# Fitting a minibinder to a four-helix bundle

The surface covered by the binder was a mostly helical face of a four helix bundle protein from Verrucomicrobiota. Small and hydrophobic side chains occupied its middle, with charged ones around the rim. The 78-residue minibinder lay against it mainly through its second and third helices, followed by a tail.

Target sequence: METFEKLEVWREGKELAVEIYRSFRGCRDFSFRDQIQRAAVSVPANIAEGLERNSPAECKQFMSFAKGSAGEVRAFLLIAEEVQLLDKDQAQRLREQAIRVSKRLYRFILSLEARFHLKRGGCRTPFPPST

Starting binder: SLRRAVRNLIELRRRRFRRRYGNSPISRAFDRVINVLRRLVDRAGDDRDALRRLRRIANRLYRFFTDLHHDFFHDFFH

Predicted complex (target, then binder):
């Protein structure tokens, strides 16, 4: 695993969390804001945990958790757009950013599996297109 | 009432997802998203347009999480 790839997966996850925080700063639906911000912070938190593990299998596990949290963010963004808690263009940009994070995590997991000959348990299909 | 019908649909989706996928990290994420949706239904009151949107969202979310779970858990842990 290259150091650059480790930095990029964490950095993109962190940037997603920052942009979610900024985008919901003025949101008056405090319960919704809290939920999506927590999901967003879990993305880089799980990536960091995985990068600190010495076992490639454990690293893969935490990257899978991060991918699940990114999926949760994507689901919350679908709600936010539909109920107009975000501007349409802003919701679209955040959704695209979250999809990029999901794709980066998927590639990172595949790279771990290949480099360390880990058991292949994941689906090989790309993430669905955004709706 | 439309609100009650929408709440019943949301609960049906939650029960179906749990029955099918157990108590997994993705199931817990689905539950968190469903809890937000339930609160939005309660706040919608009798706003018919809002309730119709929330009903549509419930079906989209079920599909989204079903697809995500298939890619994440069905293949990842076997």
């Amino acid at each position: 695993m290259e150091t650059f790839e480790k930095l990029e997966v964490w950095r993109e996850g962190k940037e997603l969390a920052v942009e979610i925080y900024r985008s919901f700063r003025g949101c008056r639906d405090f319960s919704f804001r809290d939920q999506i911000q927590r999901a967003a912070v879990s993305v880089p938190a799980n990536i960091a945990e995985g990068l600190e593990r010495n076992s490639p299998a454990e690293c893969k596990q935490f990257m899978s958790f991060a991918k699940g949290s990114a999926g949760e963010v994507r689901a919350f963004l679908l709600i936010a757009e539909e109920v107009q808690l975000l501007d349409k263009d802003q919701a679209q940009r955040l959704r695209e950013q979250a999809i990029r994070v999901s794709k980066r995590l998927y590639r990172f997991i595949l790279s771990l599996e290949a480099r360390f000959h880990l058991k292949r348990g994941g689906c090989r299909t790309p993430f669905p297109p955004s709706t | 009432s439309l609100r009650r019908a929408v709440r019943n649909l949301i609960e049906l989706r939650r029960r179906r997802f749990r029955r099918r996928y157990g108590n997994s990290p993705i199931s817990r994420a689905f539950d968190r998203v469903i809890n937000v949706l339930r609160r939005l239904v309660d706040r919608a009151g009798d706003d018919r347009d809002a309730l119709r949107r929330l009903r549509r969202i419930a079906n989209r979310l079920y599909r989204f999480f079903t697809d995500l779970h298939h890619d994440f858990f069905h293949d990842f842990f076997h």

The structures here were computed, not measured, so every effect on binding should be read as a prediction. Each candidate was made from the best design so far, called the reference, and compared with it. All edits refer to binder positions.

## The central patch and its charged neighbors

The first candidate carried F64W in helix 3, where phenylalanine rested against target G71, R74 and A75. The result was a predicted loss, and the starting design remained the reference. The complex could not be modeled reliably, but the larger indole may have been too bulky to lie against the target helix.

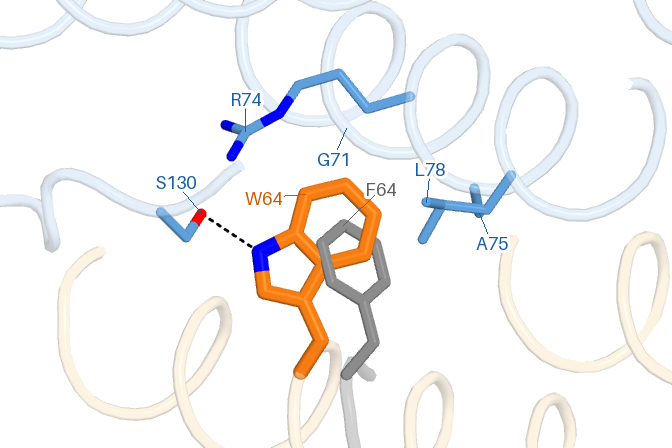
F64W near target G71, R74, A75 and L78, with the old side chain in gray, the new one in orange and target residues in blue. Throughout, dashed lines are the polar contacts of just the one model drawn; the text follows the consensus of the predictions, so the two can differ.

Next door, F65I replaced a ring that leaned on target A75. This edit was predicted to be damaging and left the binder's placement uncertain. Isoleucine is also hydrophobic, but it may have lacked the reach and flat face of phenylalanine.

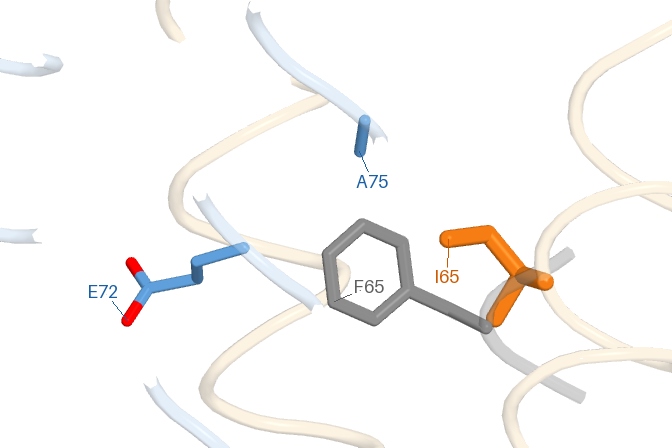
F65I beside target E72 and A75.

R56E/D71N changed a helix 3 arginine that formed a salt bridge with target E82 and a tail aspartate that grazed target K67. The predicted effect was negative, with no dependable model of the new contacts. Glutamate would have faced a like charge, and asparagine would have lost the attraction to lysine, so either edit could have contributed.

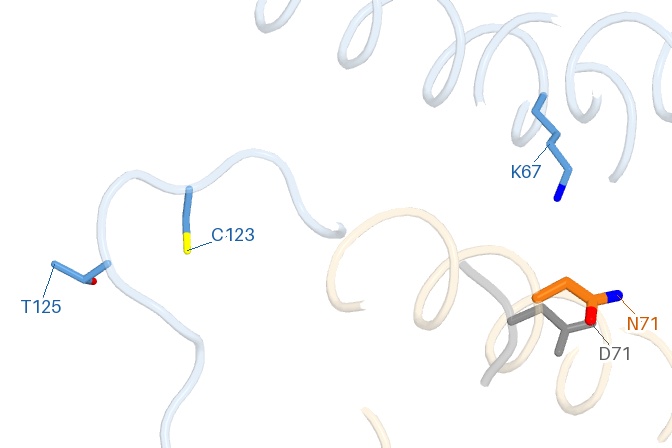
D71N near target K67, C123 and T125.

In R32Y/L54I, the helix 2 arginine had been paired with target E72, while the helix 3 leucine only brushed target V83. A predicted loss followed, and the docking became uncertain. Tyrosine cannot supply the charge for a salt bridge, a plausible cause, although L54I was not tested separately.

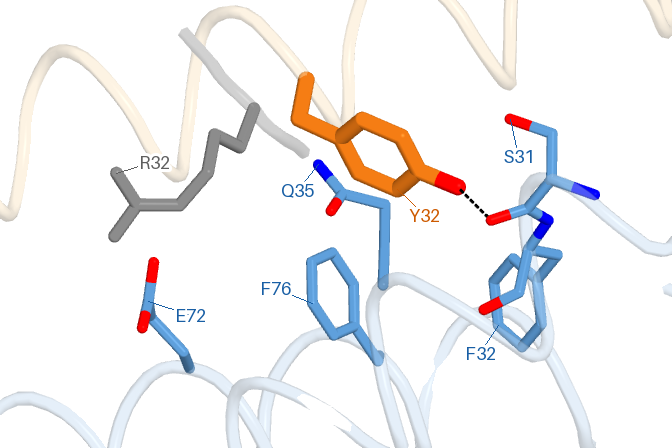
R32Y among target F32, Q35, E72 and F76.

F65L/D75E removed the ring against target A75 and lengthened a tail aspartate that lightly touched target G121. The pair was predicted to be damaging and gave no trustworthy arrangement. Taken with F65I, this suggested that an aliphatic side chain was a poor substitute at position 65, though D75E may have shared the blame.

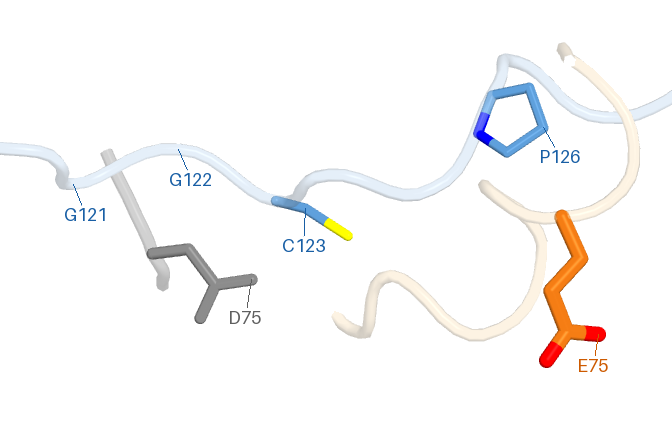
D75E near target G121, G122, C123 and P126, with the variant overlaid on the earlier design's pose.

R53L/L61A altered two helix 3 residues: an arginine at the fringe of target E82 and a leucine seated on target A75 and I79. For this candidate the predicted effect was negative, and the new contacts were unresolved. Alanine may have left too little side chain to cover the hydrophobic patch, while leucine at 53 gave up a charge near the glutamate.

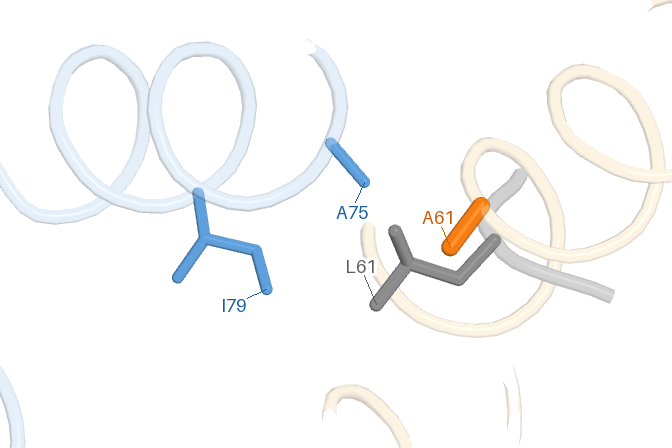
L61A opposite target A75 and I79.

## The rim and the second helix

R39A/H69Q took away a helix 2 hydrogen bond to target S31 and changed a helix 3 histidine that had no lasting target contact. It brought a predicted gain and became the reference. Neither new residue held a steady contact, but the binder shifted: its I57 met target L78, and its F76 left target G121. The hydrogen bond was apparently dispensable, though the contacts did not reveal which edit helped.

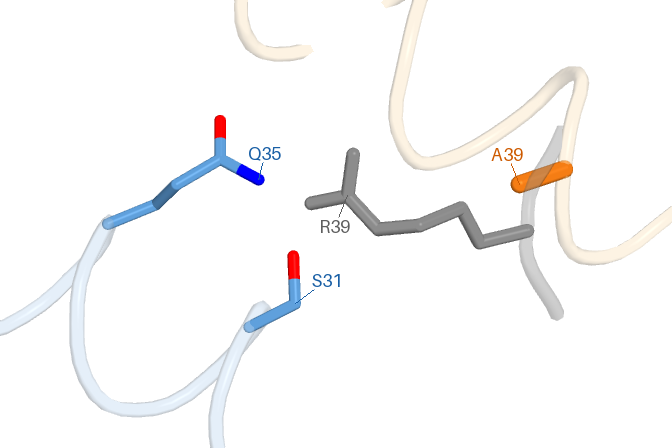
R39A near target S31 and Q35.

In this reference, binder R53 lay against target E82, and R53Y changed that residue alone. The edit was predicted to be damaging, and no clear docking emerged. As with R53L, a neutral side chain had replaced a positive one beside a carboxylate, suggesting that the charge was useful.

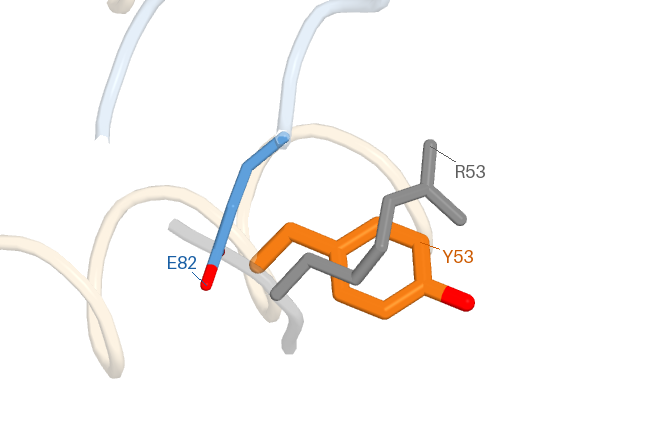
R53Y beside target E82.

A29G/V33I/D75F combined three edits. In helix 2, A29 skimmed target E72 and V33 sat on target A75 and F76, while D75 in the tail had no stable partner. The outcome was a predicted loss. Positions 29 and 33 kept their partners in a shifted complex, the new phenylalanine brushed target R74, and binder L37 reached target I79. These contacts did not explain the loss, although glycine's flexibility may have weakened the helix.

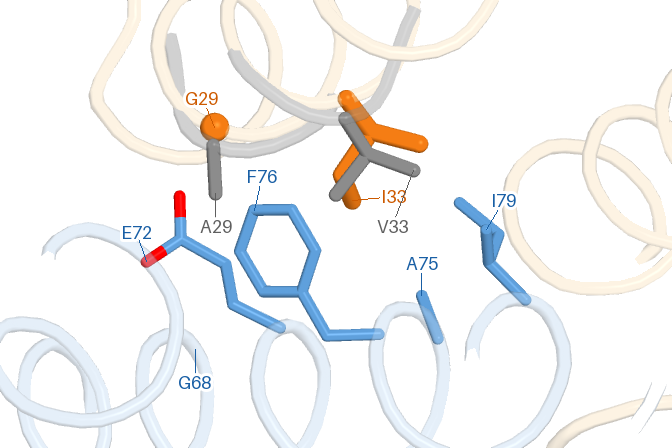
V33I and A29G facing target G68, E72, A75, F76 and I79.

V33I/F73D again enlarged the valine on target A75 and F76, now alongside a change to a tail phenylalanine with no regular contact. The predicted effect was strongly negative, and the binder could not be placed with confidence. Both candidates containing isoleucine at 33 had fallen short, hinting at limited room, but neither isolated that edit.

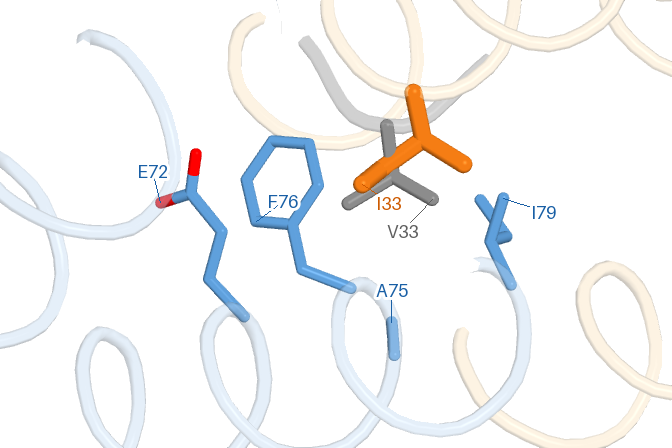
V33I near target E72, A75, F76 and I79.

P25A/R43E acted on both ends of helix 2, where the proline just reached target F65 and the arginine formed a salt bridge with target D29. A large predicted loss resulted, without a reliable structure. Turning an attractive charge pair into a repulsive one was a likely cause, though losing the rigid proline could also have mattered.

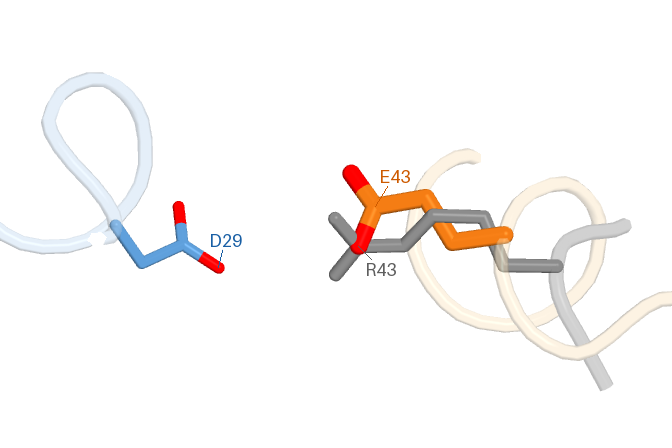
R43E opposite target D29.

## The third helix and the tail

D71N/F77E changed two tail residues, the aspartate that grazed target K67 and a phenylalanine with no persistent contact. It was predicted to be damaging. The binder moved, leaving N71 in slight contact with target R74 and E77 without a partner. Binder R56 settled against target E82 as R53 left it, and binder F64 replaced I57 on target L78. Binder R60 also approached target R95, so repulsion between the arginines may have contributed.

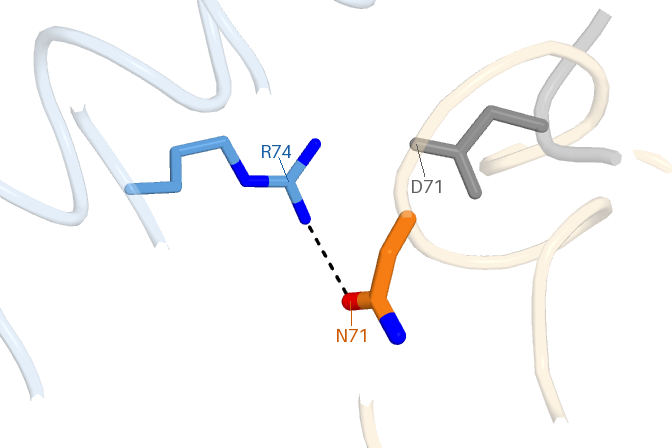
D71N near target R74, with the old binder overlaid on the new pose.

R53Y/L61I replaced the arginine against target E82 and the leucine on target A75 and I79. This time the predicted loss was large, and the interface could not be resolved. Since R53Y alone had cost less, isoleucine probably added to the damage, perhaps because its shape fitted the patch poorly.

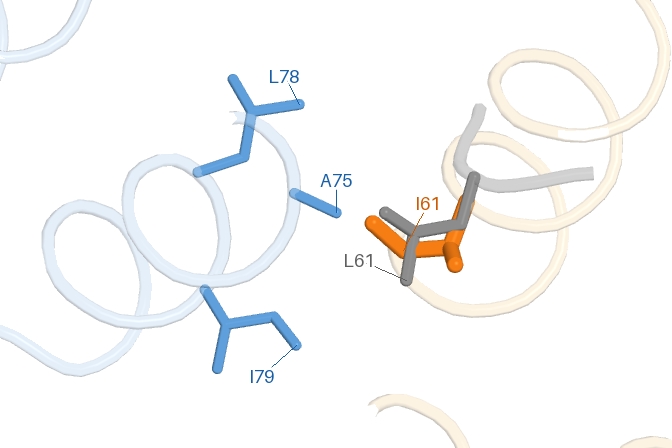
L61I near target A75, L78 and I79.

L61V/F76P shortened the same leucine on target A75 and I79 and put proline in place of a tail phenylalanine that no longer had a steady contact. The pair was predicted to be highly advantageous and became the reference. V61 retained target I79, and P76 lightly touched target L78 and R95. The binder repositioned, bringing its P25, I26 and A29 onto target S64, K67 and G68, respectively.

Valine branches like isoleucine but is smaller, so it may have allowed closer seating while covering more surface than alanine. Proline may equally have helped by restraining the tail, and the two effects were not separated.

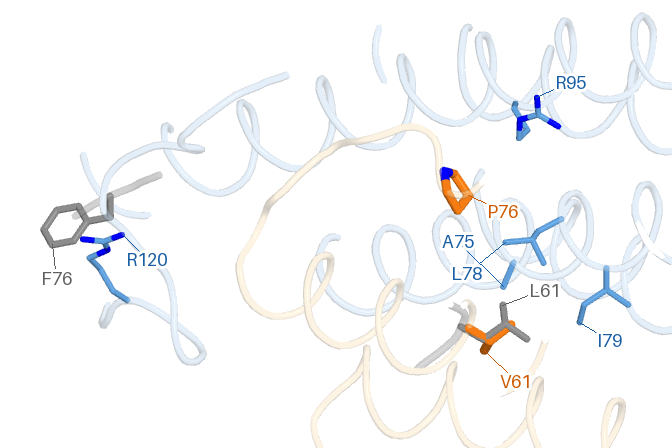
L61V and F76P with target A75, L78, I79, R95 and R120.

L68R placed a charge in helix 3, where leucine lay loosely against target K67, G71 and R74. The predicted effect was sharply negative. The arginine found no stable partner, and the binder shifted. Its I57 and F64 gained contacts with target I79 and L78, but its P25, I26 and A29 lost their recent ones. Repulsion from the target's lysine and arginine probably displaced it.

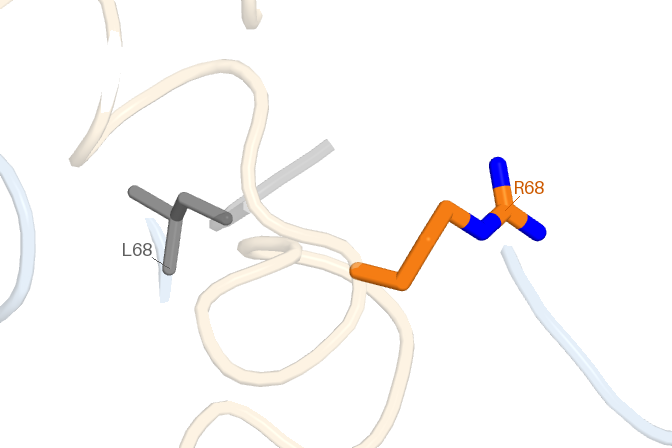
L68R, with the old binder overlaid on the new pose and no target residue close enough to be drawn.

F64L trimmed the side chain resting on target G71, R74 and A75. With a predicted gain, this candidate became the reference. Leucine kept the same partners, while binder V61 reached target A75 and binder L68 settled on target K67. The salt bridge from binder R60 to target E82 disappeared, as did the contact of binder F77 with target L78. Together with F64W, tested on an earlier reference, this suggested that less bulk let the helices fit more closely.

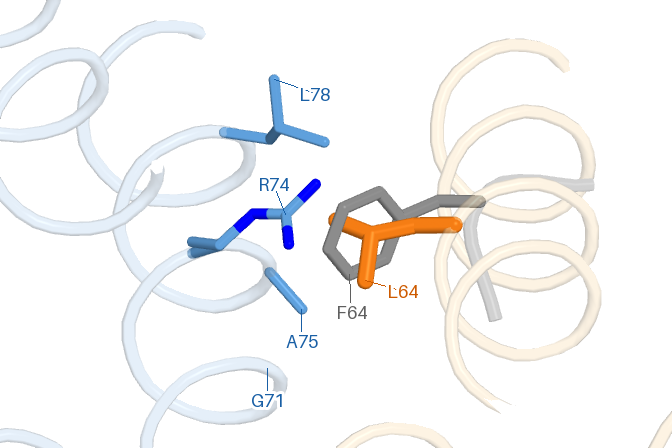
F64L against target G71, R74, A75 and L78.

R20K/N23D/F73H changed a helix 1 arginine and a loop asparagine, neither in steady contact, and a tail phenylalanine that by then rested on target S102 and K103. The combination was predicted to be advantageous and was carried forward. K20 and H73 had no lasting partners, while D23 grazed target R124 and F127. As the binder shifted, its R32 neared target R38, its R56 lost the bridge to target E82, and its F65 left target A75. Attraction between D23 and target R124 may have helped, but the contacts offered no clear explanation.

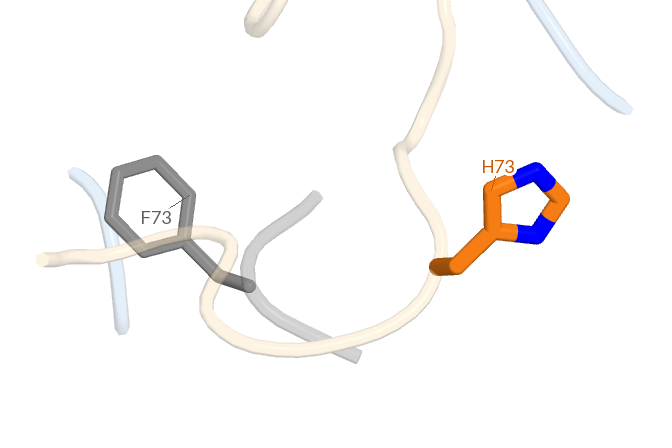
F73H, with the old binder overlaid on the new pose and no target residue near enough to be drawn.

## The interface as a whole

That candidate was the best overall, carrying R20K/N23D/R39A/L61V/F64L/H69Q/F73H/F76P. It showed a large predicted gain over the start, and its interface was modeled with confidence.

Final binder: SLRRAVRNLIELRRRRFRRKYGDSPISRAFDRVINVLRALVDRAGDDRDALRRLRRIANRVYRLFTDLQHDFHHDPFH

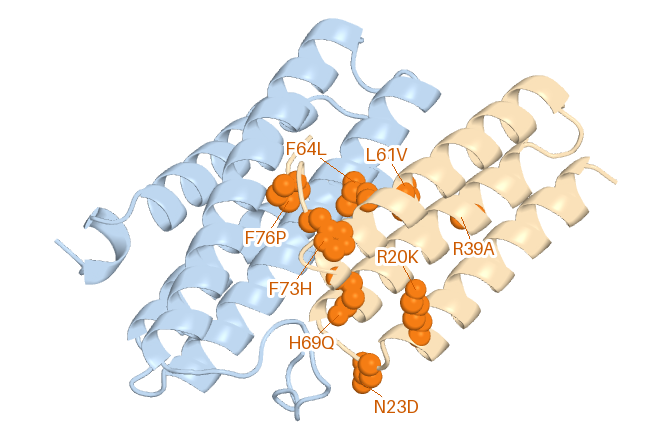
The final complex, with the target in pale blue, the binder in pale orange and side chains that differ from the start as orange spheres.

At the center, the predictions favored hydrophobic side chains of moderate size. Binder V33, V36, L37, I57 and V61 together covered target F32, A75, F76 and I79, while binder L64 lay on target G71 and R74. The phenylalanine at binder position 65, now on target G71 and E72, was preferred to isoleucine. Binder P25, I26 and A29 extended the interface along target S64 to G68.

Around the rim, the predictions favored complementary charges: binder R32 with target E72, R43 with target D29, R53 with target E82, and D71 with target K67. Of these positions, only 53 was edited alone. The clearest things to avoid were tryptophan at 64, isoleucine at 65, tyrosine at 53 and arginine at 68, where leucine suited the stretch beside target K67. Evidence from combined edits also argued, less firmly, against isoleucine at 33 or 61, alanine at 61, and acidic residues facing target D29 or E82.